# Designing a minibinder for a BppU N-terminal domain-containing protein

The target is a BppU N-terminal domain-containing protein.

Target sequence: MSNFVFKRGDTFNLNLQLVDMDDALQYPANDVRRAIDLTGYTFTSQVKTLDGTAVATLTCAVLNQSTQKGWLNVKSEASTAAWPLGLCQMDIKAVVSGTTQHTETLTFQVIDGVTA

Starting binder sequence: HHRRPIALLIAIPKSKDLSNDADEDKMKIGELEFREDSGLYMYLYFDEKSNNYILKVYMYFYN

This is the structural model for those sequences.
Amino acid sequence: MSNFVFKRGDTFNLNLQLVDMDDALQYPANDVRRAIDLTGYTFTSQVKTLDGTAVATLTCAVLNQSTQKGWLNVKSEASTAAWPLGLCQMDIKAVVSGTTQHTETLTFQVIDGVTA
Amino acid sequence: HHRRPIALLIAIPKSKDLSNDADEDKMKIGELEFREDSGLYMYLYFDEKSNNYILKVYMYFYN
């Protein structure tokens, strides 16, 4: 069970780096050379409830690969205040050179904050 | 299935409120235990170079 929790109404904005964990690279696990060059990638991402009801389409922006190699910003440009309470899921779809791949699914729980 | 092993390094800004309760602090550096039955292997650490907490999530790209 994922421990990731999100309070609806907050900004949903993830800065993340994609790194290649293939053992054939023979770099240490945290070596900066494992960062994946995202030049030419197209990313899309959606949030849905566990039963597949659409919640949001997230905006994916590839950062400057010369200075932030492997970095991707994934955010909701729309308000999250109306997101349904309970378990939601997301993944990231990547297309590069005619190949389409998805990350594994991340599950998180949408809750209300104490302050309105 | 053809799969590519990757990790996502999710940056958590230091200004984010981290729990002060050490027994419930899921953002502990280097010692956070992850439940393998969740289907994902995760590791939380503090990166001094970027001055951020990093949640490293091991996963795969699938096609």
């Amino acid at each position: 069970m994922s421990n990731f929790v999100f309070k609806r109404g907050d900004t949903f904005n993830l800065n993340l780096q994609l790194v290649d964990m293939d053992d054939a690279l023979q770099y240490p696990a945290n070596d900066v050379r494992r960062a994946i060059d995202l030049t030419g990638y197209t990313f899309t991402s959606q949030v849905k409830t566990l039963d597949g009801t659409a919640v949001a389409t997230l905006t994916c922006a590839v950062l400057n690969q010369s200075t932030q190699k492997g970095w991707l910003n994934v955010k909701s440009e729309a308000s999250t205040a109306a997101w349904p309470l309970g378990l939601c899921q997301m993944d990231i779809k990547a297309v590069v050179s005619g190949t389409t791949q998805h990350t594994e699914t991340l599950t998180f729980q949408v809750i209300d904050g104490v302050t309105a | 299935h053809h799969r590519r092993p990757i990790a996502l390094l999710i940056a958590i800004p230091k200004s984010k409120d981290l729990s002060n309760d050490a027994d419930e602090d899921k953002m502990k550096i280097g010692e956070l235990e992850f439940r393998e039955d969740s289907g994902l292997y995760m590791y939380l650490y503090f990166d001094e170079k970027s001055n951020n907490y990093i949640l490293k999530v091991y996963m795969y790209f699938y096609n």

All structures and binding outcomes described here come from computational prediction, not from measurement.

1. What happens when the starting binder, our first baseline, changes from I to V at position 6? The variant underperforms in silico and is set aside. I6, in the binder's first strand, only grazes target V19, M21, I36 and T103, yet with valine the binder cannot be placed reliably. Isoleucine's extra carbon may fill useful space, though such light contacts explain little.

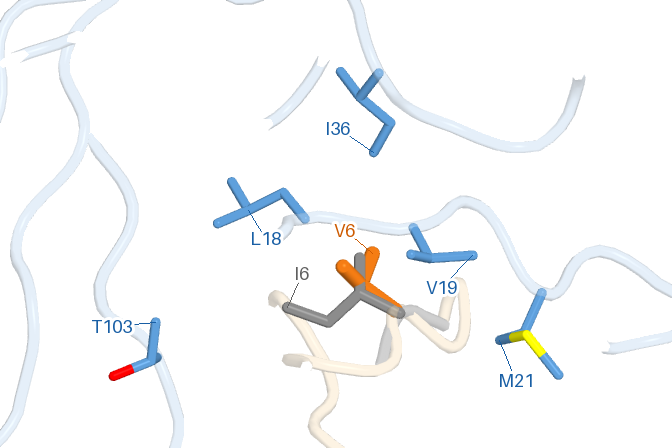
I to V at position 6, with the old side chain gray, the new one orange, and target L18, V19, M21, I36 and T103 blue. In every panel, a dashed line is a polar contact in that particular model; the discussion ignores those that don't recur across predictions.

2. How does the binder fare with G to D at position 39 and N to D at position 63? It underperforms in silico, so neither edit stays. Binder G39, in the third strand, has no stable target contact, while N63 ends the fourth strand against target Q101. The variant's placement is uncertain, and either new charge or the loss of glycine's flexibility could be responsible.

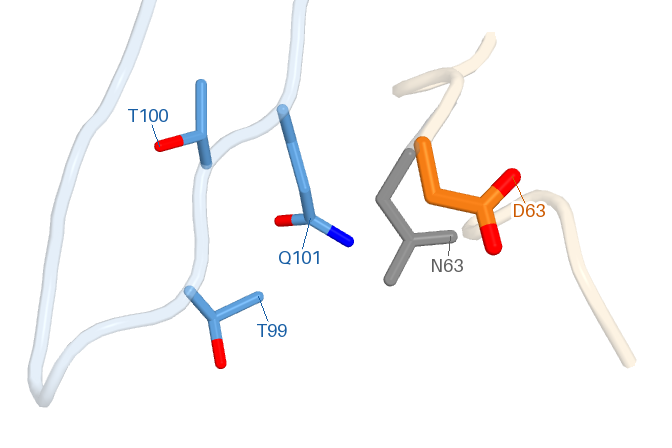
N to D at position 63, beside target T99, T100 and Q101.

3. What does R to D at position 35 do? This variant outperforms the baseline in silico by a wide margin and replaces it. Arginine at this second-strand position has no lasting target partner, whereas aspartate hydrogen-bonds to the backbone and side chain of target N3. Binder D37 also gains contact with target M1, although some contacts elsewhere lapse. A short, acidic hydrogen-bond acceptor seems to suit the target's N-terminal segment.

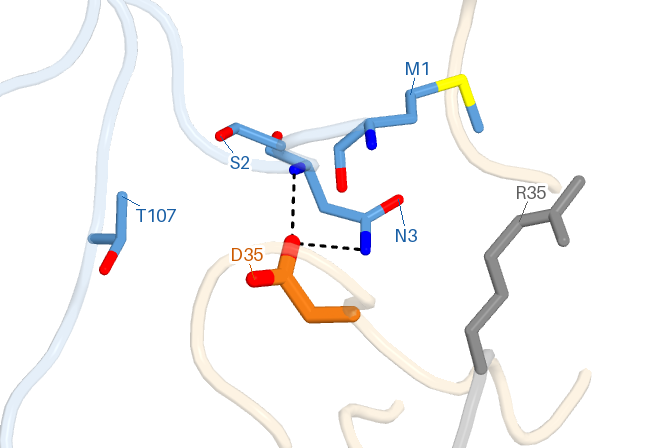
R to D at position 35 near target M1, S2, N3 and T107, with the old binder superimposed on the new pose.

4. Does Y to S at position 62 make a difference? The variant is about level in silico, and tyrosine stays. Both residues make the fourth strand's backbone hydrogen bond to target H102. Serine gives up the contact with target E104, which suggests that the ring contributes little.

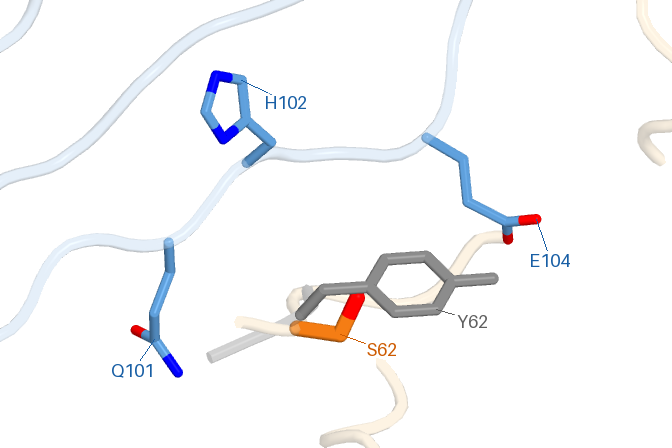
Y to S at position 62, with target Q101, H102 and E104.

5. What follows from L to P at position 9? The variant underperforms severely in silico and is dropped. Binder L9, in the first strand, pairs its backbone with target Q17 and rests against target V19. With proline, no dependable binding arrangement emerges. Proline lacks a backbone amide hydrogen and fits strands poorly, so it probably disrupts the pairing.

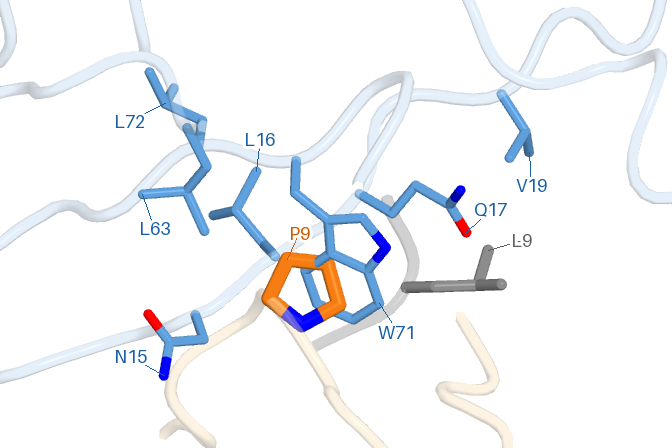
L to P at position 9 near target N15, Q17, V19 and W71, with the variant superimposed on the earlier pose.

6. What about A to V at position 22 together with F to M at position 61? The pair outperforms the baseline in silico, and both edits carry forward. In a binder loop, V22 brushes target N3 and V5, where alanine had no regular contact. Nearby, binder N20 gains a hydrogen bond to target K7, and binder D21 pairs its backbone with target V5. In the fourth strand, M61 keeps phenylalanine's contacts with target Q101 and T103 but loses L18, A94 and H102. A better-seated loop may explain the gain, but neither edit can be credited alone.

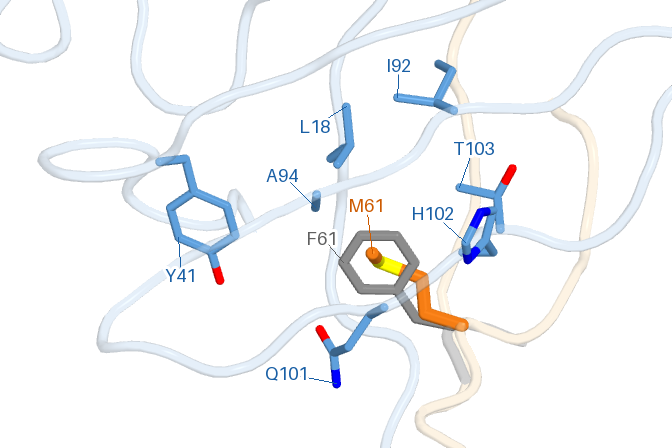
F to M at position 61, among target L18, A94, Q101, H102 and T103.

7. How do L to F at position 8 and N to D at position 20 play out? The variant heavily underperforms in silico, and both edits are discarded. In the baseline, first-strand L8 lies against target L18 and loop residue N20 hydrogen-bonds to target K7; the variant has no trustworthy placement. The ring may crowd the interface, or the new charge may unsettle the loop despite the nearby lysine.

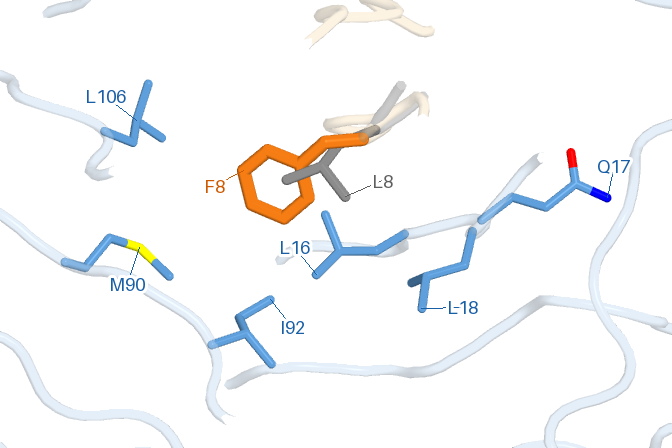
L to F at position 8, with target L16, L18, M90, I92 and L106.

8. Where does D to Y at position 21 lead? The variant outperforms in silico and becomes the baseline. This loop position keeps its backbone hydrogen bond to target V5. Elsewhere, binder D23 shifts its packing from target N3 to M1, and binder D37 settles against target S2. An uncharged ring may suit the neighborhood of target F4 and L14 better than a carboxylate, though no new contact at position 21 confirms this.

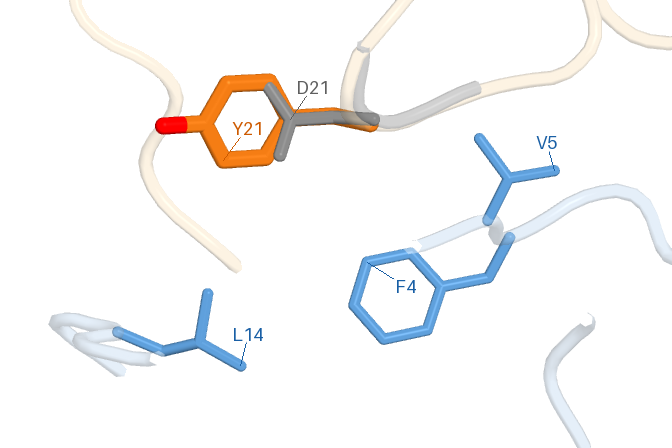
D to Y at position 21, near target F4, V5 and L14.

9. What is the effect of L to R at position 9? It roughly ties the baseline in silico, so leucine remains. Arginine preserves the backbone bond to target Q17 and the contact with target V19, and adds a hydrogen bond to Q17 without evident benefit. Taken with the proline variant, this suggests that strand pairing matters more here than side-chain identity.

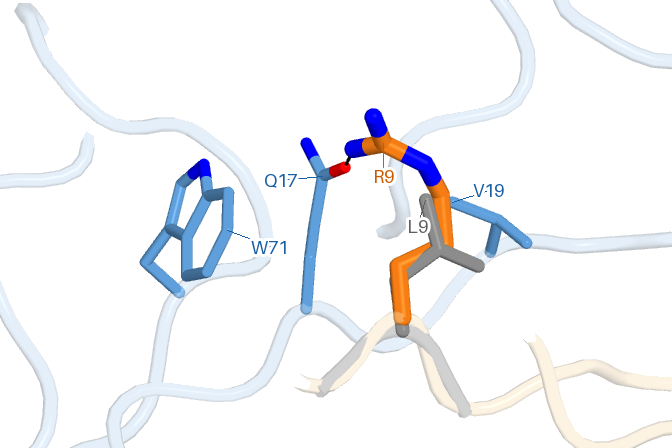
L to R at position 9, alongside target Q17, V19 and W71.

10. How does a variant with N to E at position 20 and Y to F at position 58 compare? It performs about the same in silico and is not adopted. Binder E20 still touches target K7, but loses the hydrogen bond and sits near the like charge of target D10, which may offset any attraction to the lysine. In the fourth strand, either ring at position 58 only skims target M21.

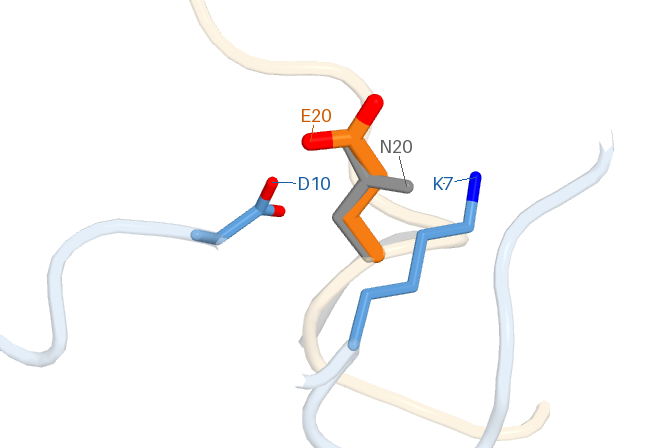
N to E at position 20, with target K7 and D10.

11. What comes of D to Q at position 35 plus Y to N at position 60? The variant underperforms in silico by a large margin, and the baseline stands. Binder Q35 loses aspartate's hold on target N3, and other contacts with target M1 and S2 disappear. In the fourth strand, N60 retains the backbone bonds to target E104 and adds a hydrogen bond to it. Loosening of the target's N-terminal segment looks the likelier cause, although the edits are not tested separately.

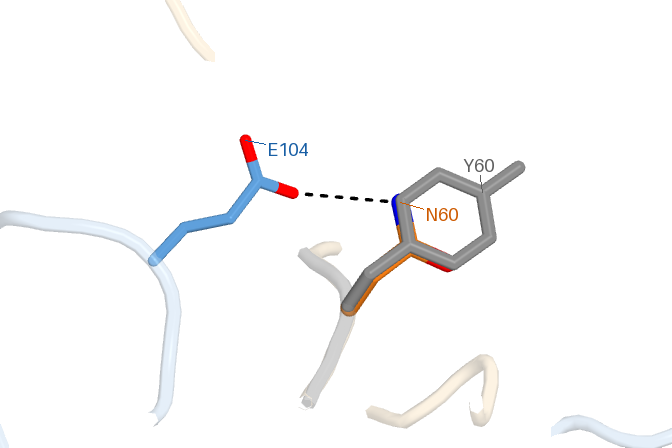
Y to N at position 60, next to target E104.

12. Do Y to F at position 21 and Y to W at position 58 change the picture? The result is about even in silico, and both tyrosines stay. Binder F21 keeps the backbone bond to target V5, so the hydroxyl appears dispensable. Binder W58 makes fuller contact with target M21 than tyrosine does, with no net gain for the pair.

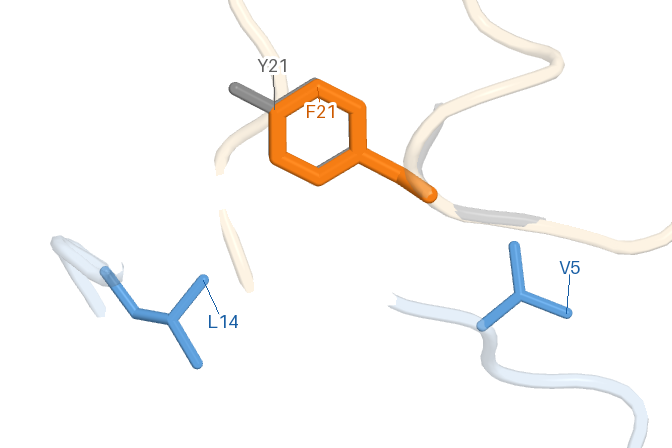
Y to F at position 21, beside target V5 and L14.

13. How does the design respond to D to I at position 37? It roughly matches the baseline in silico, and aspartate is retained. In this binder loop, isoleucine gives up hydrogen bonds to target S2 and T107 but still nestles against S2, L87 and T107. Nonpolar packing may compensate, or those bonds may add little.

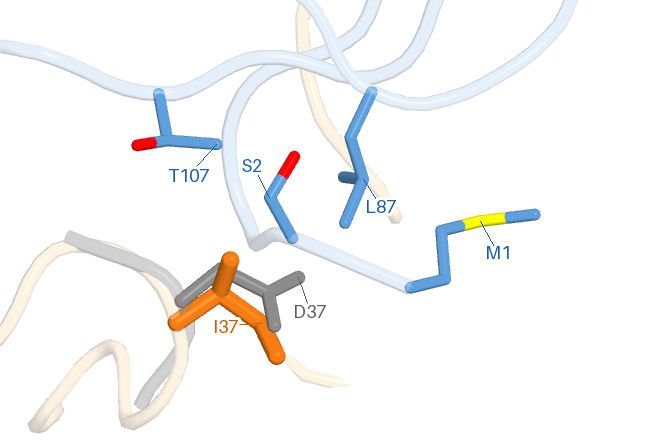
D to I at position 37, among target M1, S2, L87 and T107.

14. What does M to Y at position 59 bring? The variant sharply underperforms in silico, so methionine stays. Both fourth-strand residues lie against target T103 and E104, and binder Y62 even gains a hydrogen bond to target E104. The contacts do not explain the drop; perhaps a rigid ring fits less comfortably than flexible methionine.

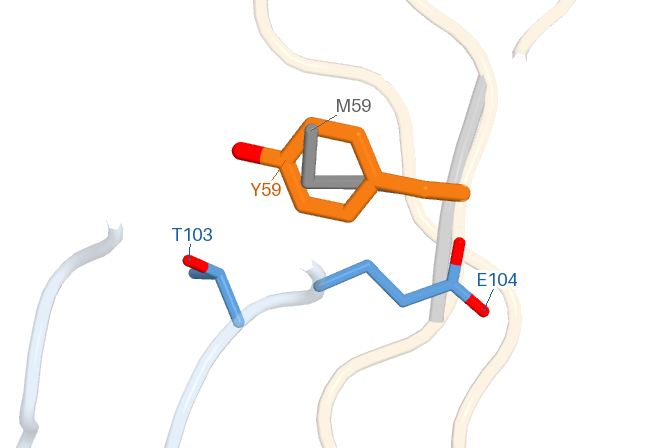
M to Y at position 59, with target T103 and E104.

15. What happens with I to G at position 10 and S to N at position 38? Together they greatly underperform in silico, and neither is kept. First-strand I10 lightly touches target F4, L14, N15, L16 and L106, a mostly nonpolar patch that glycine leaves behind. In the binder loop, N38 trades serine's bond to the target T107 backbone for one to target S2, while some packing against target M1 is lost. Glycine may leave a gap and weaken the strand, but the loop edit could also contribute.

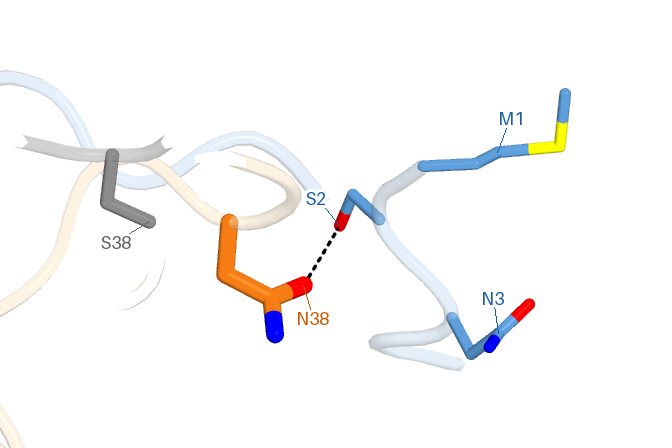
S to N at position 38 near target M1, S2 and N3, with the old binder superimposed on the new pose.

16. Does D to E at position 23 matter? Performance in silico is essentially unchanged, and the baseline stays. The longer loop residue leans on target N3 instead of M1, and binder K26 loses its hydrogen bond to target M1. Backbone pairing with target N3 survives, which may be why the swap is tolerated.

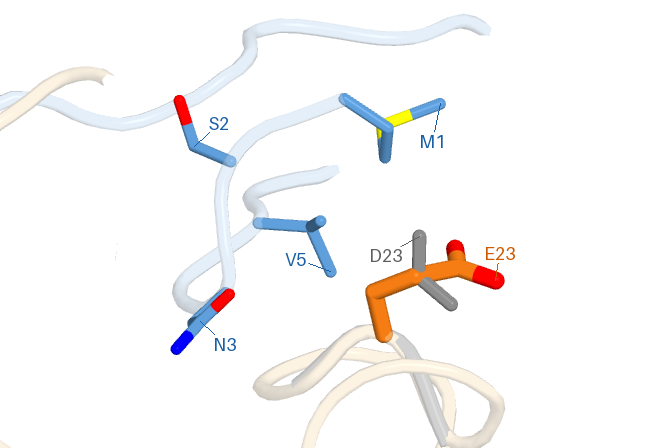
D to E at position 23, alongside target M1, S2, N3 and V5.

17. And what of K to E at position 26? This charge reversal is on a par with the baseline in silico and is not carried forward. Lysine in this loop hydrogen-bonds to the target M1 backbone and touches M1 and N3; glutamate keeps only the packing with M1. Other small contacts come and go, and a positive charge seems unnecessary here.

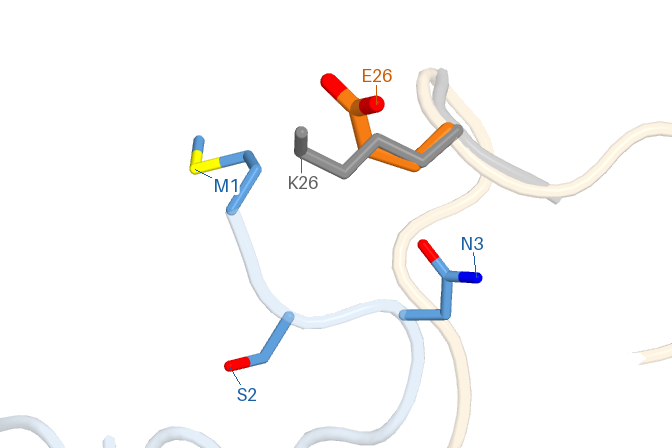
K to E at position 26, with target M1, S2 and N3.

18. How does V to I at position 22 turn out? The two designs are comparable in silico, so valine remains. Either loop residue makes only glancing contact with target N3 and V5, suggesting that the extra carbon finds no pocket to fill.

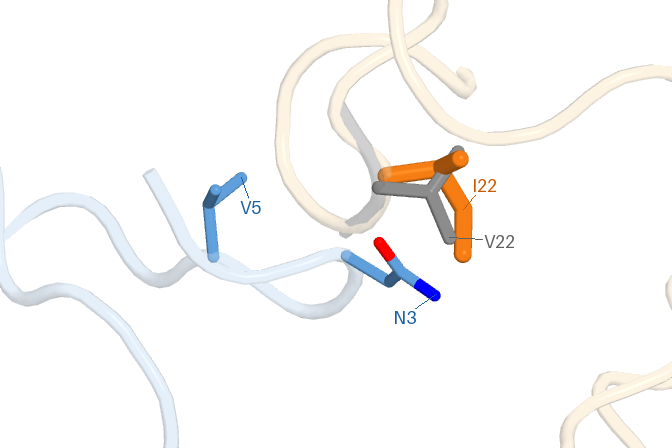
V to I at position 22, near target N3 and V5.

19. What results from D to G at position 23 with S to E at position 38? The variant strongly underperforms in silico and is set aside. Binder E38 adds contacts with target S2, L106 and T107, and binder G23 keeps its backbone bond to target N3 while losing contact with M1. However, binder N20 releases target K7, and binder Y21 no longer pairs with target V5. Glycine may loosen the loop, or glutamate may shift the target's N-terminal segment.

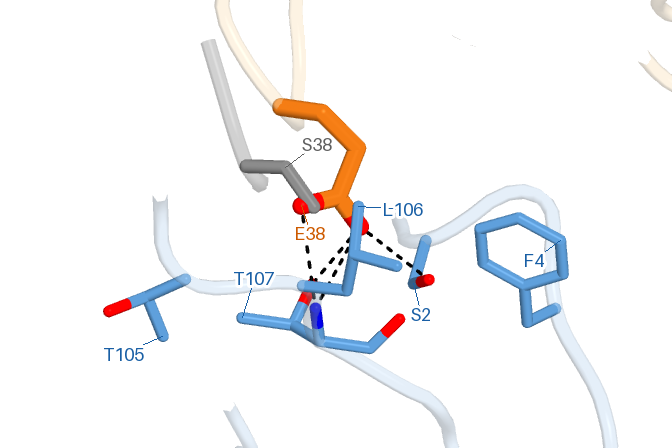
S to E at position 38, among target S2, F4, T105, L106 and T107.

The best design overall is variant 8, which far outperforms the start in silico and has a confidently predicted interface. It carries D to Y at position 21, A to V at position 22, R to D at position 35 and F to M at position 61.

Final binder sequence: HHRRPIALLIAIPKSKDLSNYVDEDKMKIGELEFDEDSGLYMYLYFDEKSNNYILKVYMYMYN

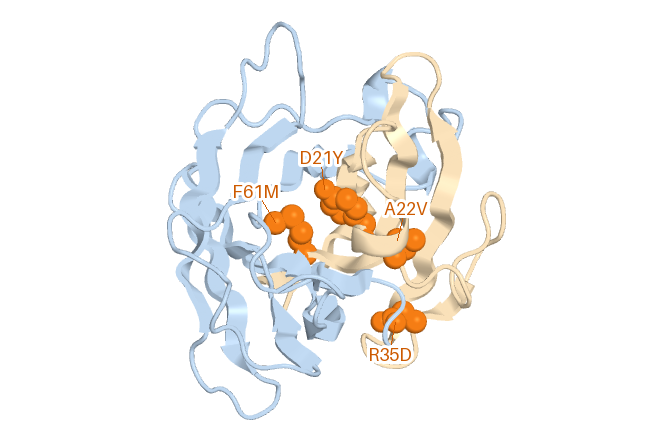
The final complex, with the target pale blue, the binder pale orange, and side chains that differ from the start as orange spheres.

The predictions favor a binder that pairs backbone to backbone with the target. Binder positions 5, 7, 9 and 11 run along target M21, V19, Q17 and N15, while binder positions 60 and 62 pair with target E104 and H102. Nonpolar, nonaromatic side chains appear to suit binder I6, L8, I10 and M59, though the evidence at 8 and 10 comes from paired edits. Binder R4 adds a modelled salt bridge to target D20.

They also favor holding the target's N-terminal segment, from M1 to K7. On the binder, that means aspartate at 35, an aromatic residue rather than aspartate at 21, and a loop whose backbone pairs with target V5 and N3. Binder positions 26, 37, 58 and 62 accept the substitutions tried, as does 9 with arginine.

The predictions argue against proline at binder position 9, valine at 6 and tyrosine at 59, and less certainly against glycine at 10 or 23 and glutamine at 35. An extra side-chain hydrogen bond does not by itself promise stronger predicted binding; preserving the backbone pairing and the fit around it appears to matter more.